A helical minibinder against the hydrogenase maturation peptidase HycI

The binder covered a patch of HycI from Rouxiella aceris made mostly of loops, which offered hydrophobic side chains and a glycine-rich stretch of exposed backbone, with a helix at one edge. Every structure and outcome described here was computed, so statements about binding are predictions and not measurements.

Target sequence: MTGNRPQADQVLLCVGNCLMGDDGAGPRLAEICLQQPLAHWTVIDGGVSPENDIYAIREHRPRRLVIVDATDMGLAPGELRIVDEKDIAEMFFVTTHSMPLTFLMQQLEDDIDEITFIGIQPEVVAFYYPMSEAVEQAIHQLYALLAADDIARCIAPYLPNIQPTGVCDE

Starting binder, 86 residues: PSRREREEAEEQFEEEKRIMQELLEELREKLEEERKFYPPGSPEYEIIEENLAAIRAARANPDDLMNSIRVYDKANRELKRLEYER

Modelled complex:
């Protein structure tokens, strides 16, 4: 086994609805990547039905999958967060839009060493509304981080609000 | 809800339906132009034909806005992929 090159292809799965304002963040990122390809990323626009992309993801045999979706995390618009797999399960229990993502992740856990979910905090989610400036800027920031492979170092983890009794720490 | 609130909601829904019909028509036109690049029976041609059929069905049922959005989403994503691969 003399394969010397690490698996070069990483898969970026973009999720969202291009007709619903800031919920189009994922599809918008995918569109940018079509126009300006990322060297070490295979980009899949999953739209509103990302579970339909399981086969395509498996065919790429990635070592790493990054999933991007606009997600209400209670933060300022445009904030980016990496959501831990266990916290995704907690979110999926609370939010109904997470059911297909949970199914997708369960189908891929045995095939992919690293699955990372990145949430983008939306400002406006409404039919035929334009994407907000904050979310547009976040998408371009995220594109730059993907190109530099700096996601884990530069994007903060999502910290669910599970304990309000401690001393506030800034 | 008040009568005014109901009237405003109905007006918004009718406007959303009009916009959705325009979006579906624009996408239909783009799909028909893209279809010209592929021989009948090819995988690309069949993908386009399937999406054109779904658009026709969605336009015939404009009150089901969610289905129209899903049809648009799928067809638009596949069109972009075909254009890129060409």
């Amino acid at each position: 086994m003399t394969g010397n090159r690490p698996q070069a292809d990483q898969v970026l799965l973009c999720v969202g609805n291009c007709l619903m304002g800031d919920d189009g963040a994922g599809p918008r990122l995918a569109e940018i990547c079509l126009q300006q390809p990322l060297a070490h990323w295979t980009v899949i626009d999953g739209g509103v039905s990302p579970e339909n992309d399981i086969y395509a993801i498996r065919e790429h045999r990635p070592r790493r999958l990054v999933i991007v979706d606009a997600t209400d995390m209670g933060l300022a618009p445009g904030e980016l967060r990496i959501v831990d797999e266990k916290d995704i399960a907690e979110m999926f229990f609370v939010t109904t839009h997470s059911m297909p993502l949970t199914f997708l992740m369960q189908q891929l856990e045995d095939d992919i060493d690293e699955i990372t979910f990145i949430g983008i905090q939306p400002e406006v989610v409404a039919f035929y509304y334009p994407m907000s400036e904050a979310v547009e800027q976040a998408i371009h920031q995220l594109y730059a981080l993907l190109a530099a492979d700096d996601i884990a170092r530069c994007i903060a983890p999502y910290l669910p609000n599970i304990q309000p009794t401690g001393v506030c720490d800034e | 809800p008040s009568r005014r609130e109901r009237e405003e909601a109905e007006e918004q829904f009718e406007e959303e339906k009009r916009i959705m019909q325009e979006l579906l028509e624009e996408l239909r036109e783009k799909l028909e132009e893209e279809r010209k690049f592929y021989p009948p029976g090819s995988p690309e041609y069949e993908i386009i034909e399937e999406n054109l059929a779904a658009i026709r069905a969605a336009r015939a049922n404009p009150d089901d806005l969610m289905n129209s959005i899903r049809v648009y989403d799928k067809a638009n994503r596949e069109l972009k992929r075909l254009e890129y691969e060409r």

At the start, E16, I19, M20 and L23 on the binder's first helix gathered around target F127 and Y128, with M20 also reaching target L19. The binder's third helix ran from target L19 and F127, past the D45 to V48 stretch, to target E31 and L34.

The first trial was R56A/R70M. Binder R56, on the second helix, had no lasting contact with the target, and R70, on the third, only grazed target V48. Once the pair was introduced, the binder was predicted to bind more tightly. A56 remained out of contact, while M70 rested against V48. Methionine probably suited a valine neighbour better than a charged arginine did, although neither change was tested alone. Both were carried forward.

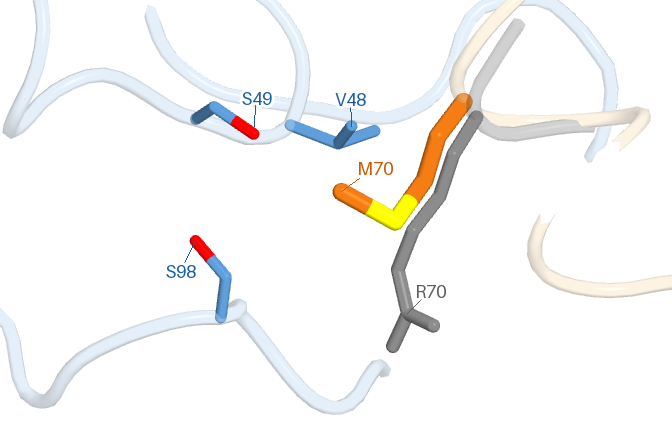
R70M is shown near target V48, S49 and S98, with the old side chain in gray, the new one in orange and target residues in blue. Dashes in these pictures mark polar contacts in a single prediction; the text counts only contacts that most of the models share.

Trial 2 was M20L/D73V. Binder M20 lay against target L19 and F127, while D73 lay against target G47 and V48 and hydrogen-bonded to the V48 backbone. Relative to the best design so far, the predicted association was far weaker, and the pair was dropped. No reliable binding arrangement emerged. Valine cannot make aspartate's side-chain hydrogen bond, a plausible cause, but the shorter reach of leucine may also have mattered.

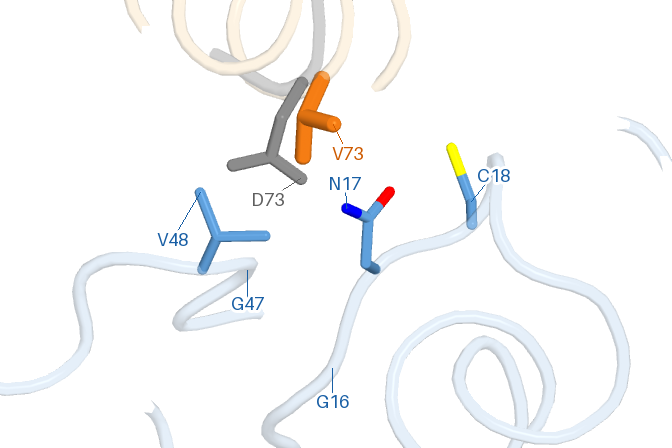
D73V is shown with target G16, N17, C18, G47 and V48.

Trial 3 made the single change L79G, at a third-helix position with no steady target contact. The model indicated improved binding, and the change was kept. G79 did not touch the target either, though nearby binder R77 picked up contact with target G46, as in the starting design. The helix may have settled slightly differently, but the contacts do not really explain the gain, and glycine usually destabilizes helices.

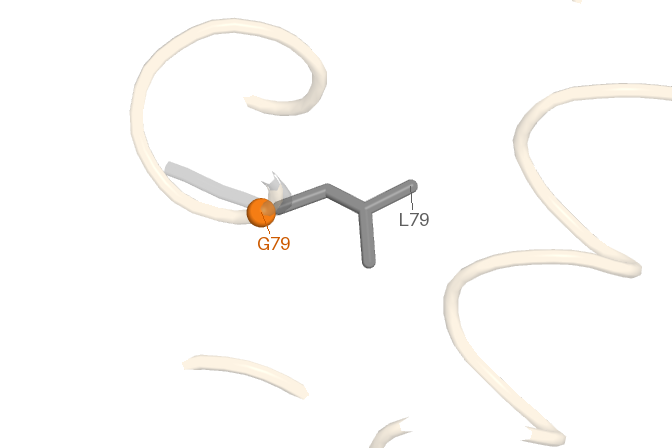
L79G is shown, with no target residue close enough to draw.

Trial 4 was I69T, replacing a third-helix isoleucine that leaned on target L19 and F127. Modelled with the target, the variant seemed no different as a binder, and it was not adopted. T69 only brushed target N17 and L19, so the isoleucine's hydrophobic contacts were apparently not essential.

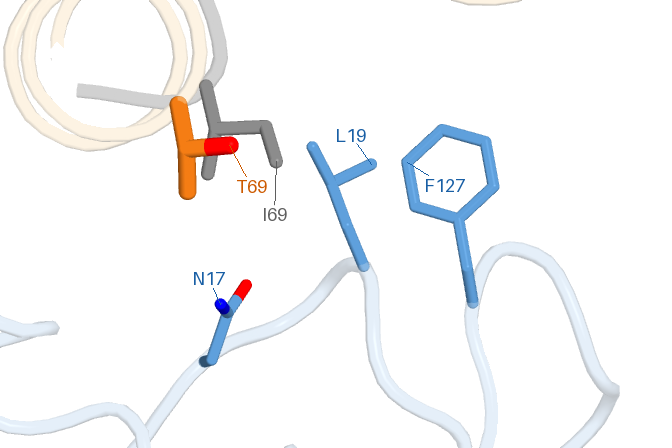
I69T is shown with target N17, L19 and F127.

Trial 5 combined E32L/L65M/I69M. Binder E32, on the first helix, and L65, on the third, had no regular contact with the target, while I69 touched target L19 and F127. With these changes in place, the binder was expected to bind better, and all three were retained. L32 stayed clear of the target, M69 kept the isoleucine's partners, and M65 now reached F127. Fuller enclosure of that aromatic ring is a reasonable explanation, though no single change can be credited.

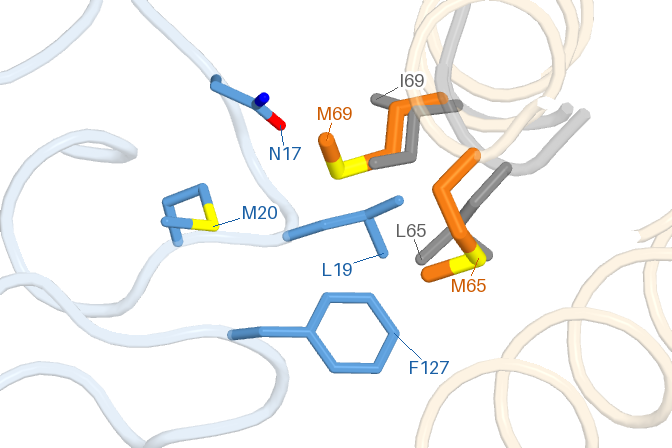
I69M and L65M are shown with target N17, L19, M20 and F127.

Trial 6 was I19W/Y72H/Y84H. Binder I19 sat against target F127 and Y128, and Y72 against target C18 and L19. Y84, near the end of the third helix, touched target L34 and Q35 and by now hydrogen-bonded to Q35. Predicted binding was severely impaired, and the set was discarded. The binder took a different pose, with H72 against target P130 and neither W19 nor H84 in steady contact. Tryptophan may have been too bulky for its place, or the histidines too small and polar for theirs.

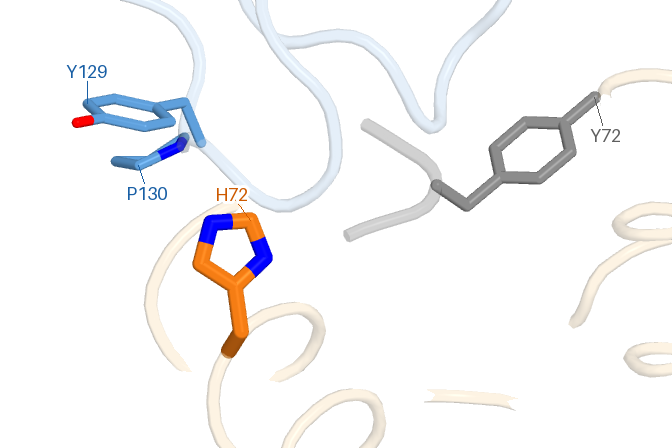
Y72H is shown with target Y129 and P130, the old binder laid onto the new pose.

Trial 7 was E16A/Y72N/R81P. Binder E16 touched target F127, Y72 covered target C18 and L19, and R81, on the third helix, only skimmed target L34. With all three introduced, the binder became much weaker in the prediction, and none was kept. The model could not place it with confidence. Asparagine lacks tyrosine's broad ring, alanine offers little surface, and proline interrupts a helix's backbone hydrogen bonds, so any of them could have contributed.

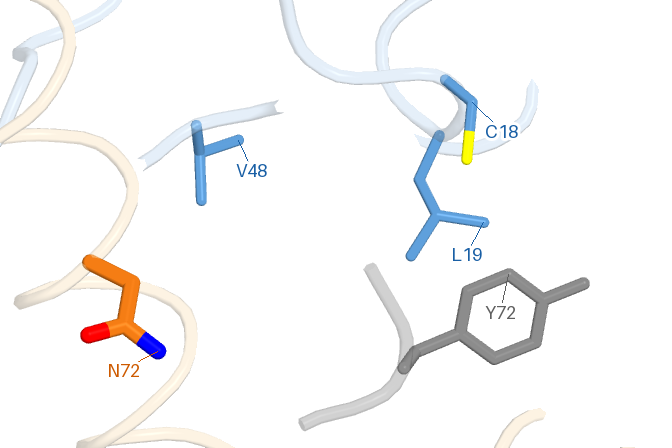
Y72N is shown with target C18, L19 and V48, the variant laid onto the earlier design's pose.

Trial 8 was Y38H, in a binder loop that made no persistent contact with the target. Compared with the best design so far, the computed association was essentially unaltered, and tyrosine stayed. H38 was also outside the interface, which probably explains the indifference.

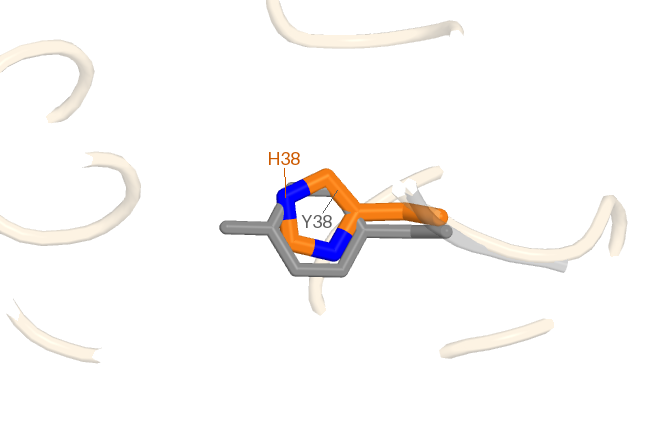
Y38H is shown, with no target residue near enough to appear.

Trial 9 was M69Q/M70P/Y72F. Binder M69 lay on target L19 and F127, M70 by now only lightly touched target V48 and S49, and Y72 lay on target C18 and L19. The model pointed to greatly impaired binding, and the changes were rejected. Q69 hydrogen-bonded to target N17 and kept L19 but lost F127, F72 kept both of the tyrosine's partners, and P70 made no steady contact. Elsewhere, binder M20 lost target L19, and binder D73 lost target G47. Since polar threonine had been tolerated at 69, distortion of the third helix by proline is the leading suspect, though unproven.

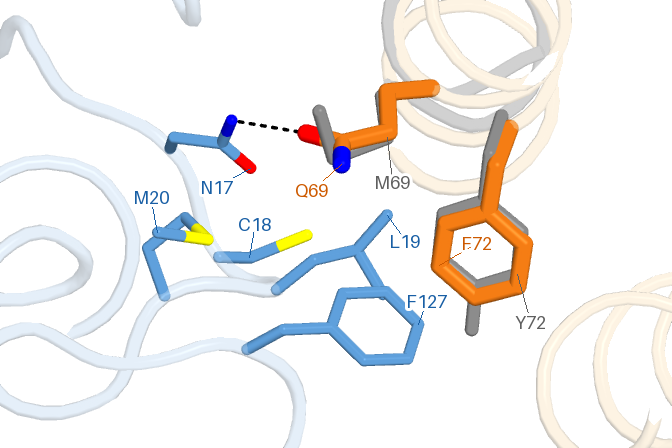
M69Q and Y72F are shown with target N17, C18, L19, M20 and F127.

Trial 10 was D73K/R77Q/Y84M. Binder D73 and R77 lay along the target's D45 to V48 stretch, hydrogen-bonding to the backbone of V48 and D45 respectively, while Y84 met target L34 and Q35. The modelled variant appeared to be a far weaker binder and was set aside. It had no dependable pose. Lysine reverses aspartate's charge and cannot accept its hydrogen bond, and glutamine is shorter than arginine, so both backbone anchors may have gone at once.

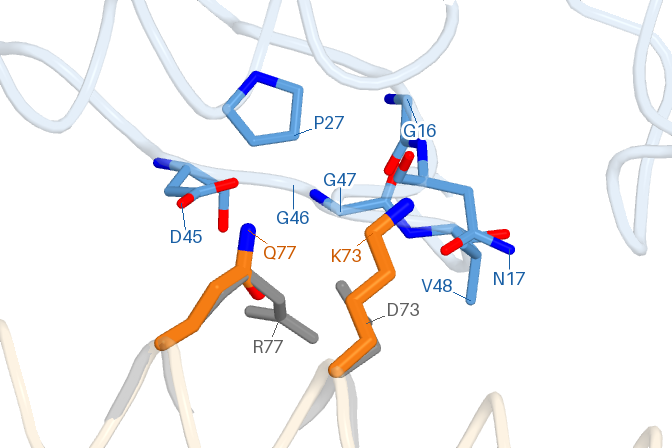
R77Q and D73K are shown with target G16, N17, P27 and D45 to V48, the variant laid onto the earlier design's pose.

Trial 11 was E16A/M65L/K80P. Binder E16 and M65 both touched target F127, and K80 formed a salt bridge with target E31. With these changes, the binder was expected to bind much worse, and they were not carried forward. A16 still touched F127 and binder M69 gained contact with target M20, but L65 and P80 had no stable partners. The likely costs were a proline in the third helix, the lost salt bridge and thinner cover on F127, in unknown proportions.

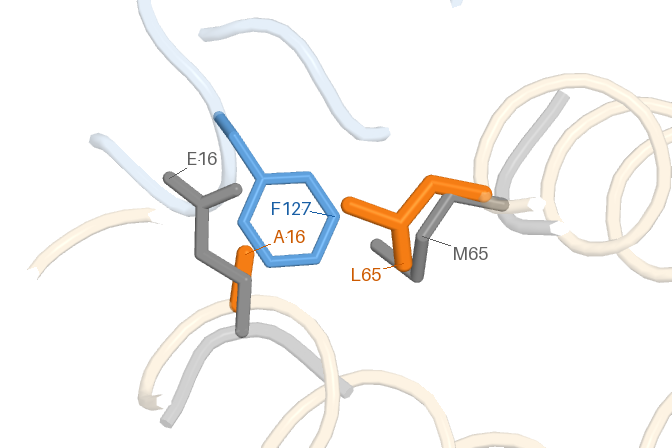
E16A and M65L are shown with target F127.

Trial 12 made three first-helix changes, E16D/R18E/K36R. Of the old residues, only E16 had a steady partner, target F127. Predicted binding was preserved, and the best design so far stood. D16 still touched F127, E18 and R36 stayed out of contact, and binder M69 again met target M20. A shorter acid seemed sufficient at 16.

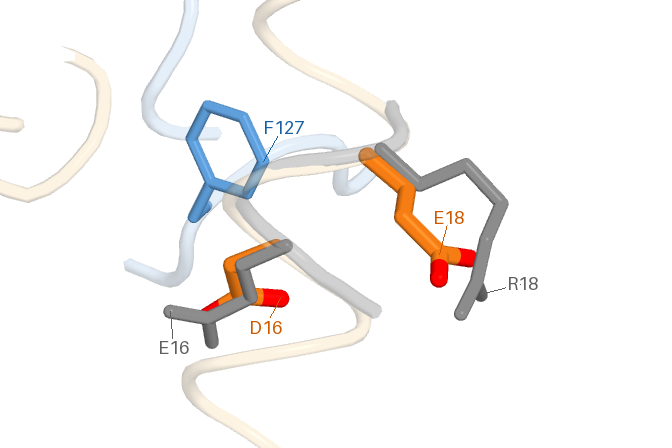
E16D and R18E are shown with target F127.

Trial 13 was Y84R, replacing the tyrosine that contacted target L34 and hydrogen-bonded to target Q35. Once it was introduced, the binder was computed to be neither tighter nor weaker, and tyrosine was retained. R84 kept L34 but not Q35, the salt bridge from binder K80 to target E31 disappeared, and binder M69 touched target M20. The polar contacts at this edge therefore seemed dispensable, which casts more suspicion on the proline in trial 11.

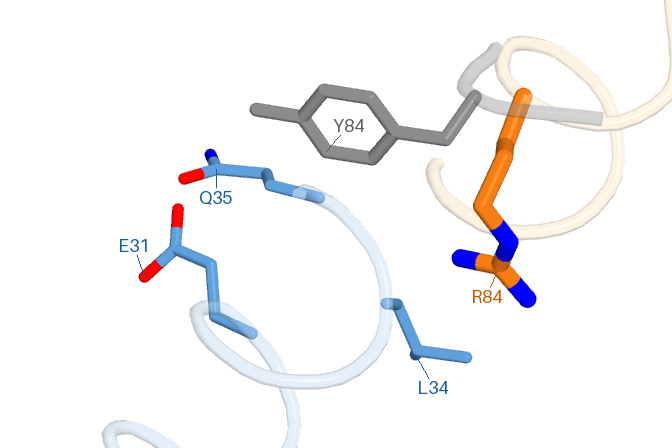
Y84R is shown with target E31, L34 and Q35.

Trial 14 was M65W, where the binder's methionine rested on target F127. Against the best design so far, the modelled association was about the same, and methionine stayed. W65 also rested on F127, binder L23 gained contact with that ring, and binder M69 touched target M20. There was apparently room for a larger hydrophobic group, but the added contacts brought no clear benefit.

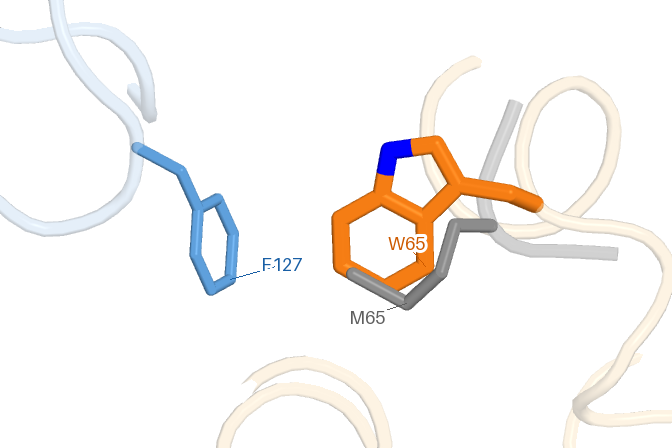
M65W is shown with target F127.

Trial 15 was Y38H/A54D, at binder loop and second-helix positions that had no steady target contact. The model indicated unaltered binding, and neither change was adopted. Both new residues remained off the interface. Binder M69 once more touched target M20, a contact that recurred with such unrelated changes that it probably said little about any of them.

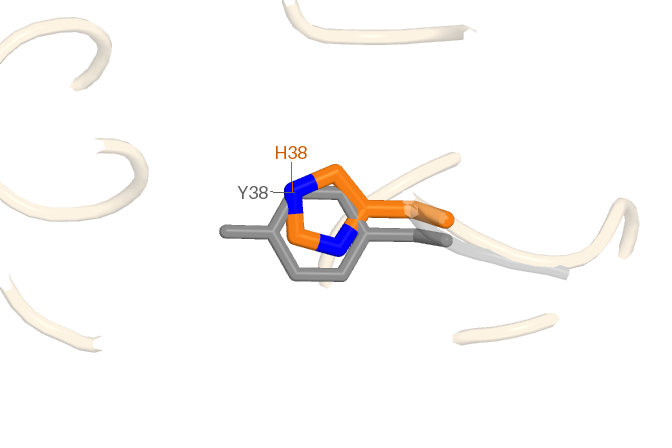
Y38H is shown, with no target residue within drawing range.

The best design overall came from trial 5 and carried E32L/R56A/L65M/I69M/R70M/L79G. It was predicted to bind far better than the starting binder, with a confidently modelled interface.

Final binder: PSRREREEAEEQFEEEKRIMQELLEELREKLLEERKFYPPGSPEYEIIEENLAAIAAARANPDDMMNSMMVYDKANREGKRLEYER

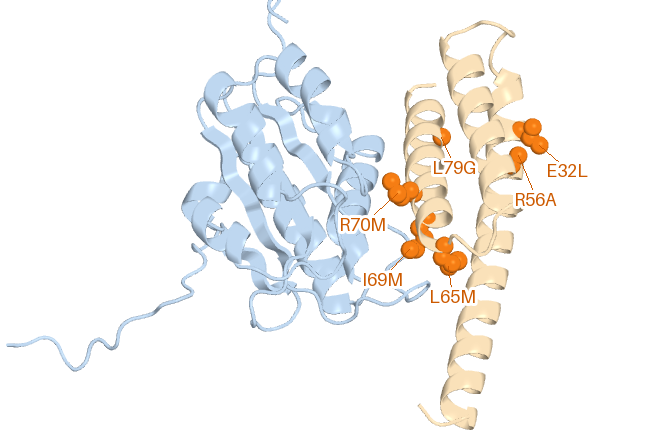
The final complex is shown with the target in pale blue, the binder in pale orange and the side chains that differ from the start as orange spheres.

For this target, the predictions favored a largely hydrophobic cradle around its L19, F127 and Y128, supplied by binder I19, M20, L23, M65 and M69, with glutamate or aspartate at 16. Methionine and tryptophan served equally at 65, and 69 tolerated threonine when tested. They also favored keeping binder Y72 over target C18 and L19, and binder D73 and R77 hydrogen-bonded to the target's exposed backbone. Every variant that altered one of those three fared far worse, although always alongside other changes. Methionine at 70, beside target V48, belonged to a favorable pair.

The edge at target E31, L34 and Q35 was more forgiving in the models, accepting tyrosine or arginine at binder 84 and the loss of the K80 salt bridge. The predictions argued against proline in the third helix, present in three heavily penalized variants, and more tentatively against tryptophan at 19 or leucine at 20.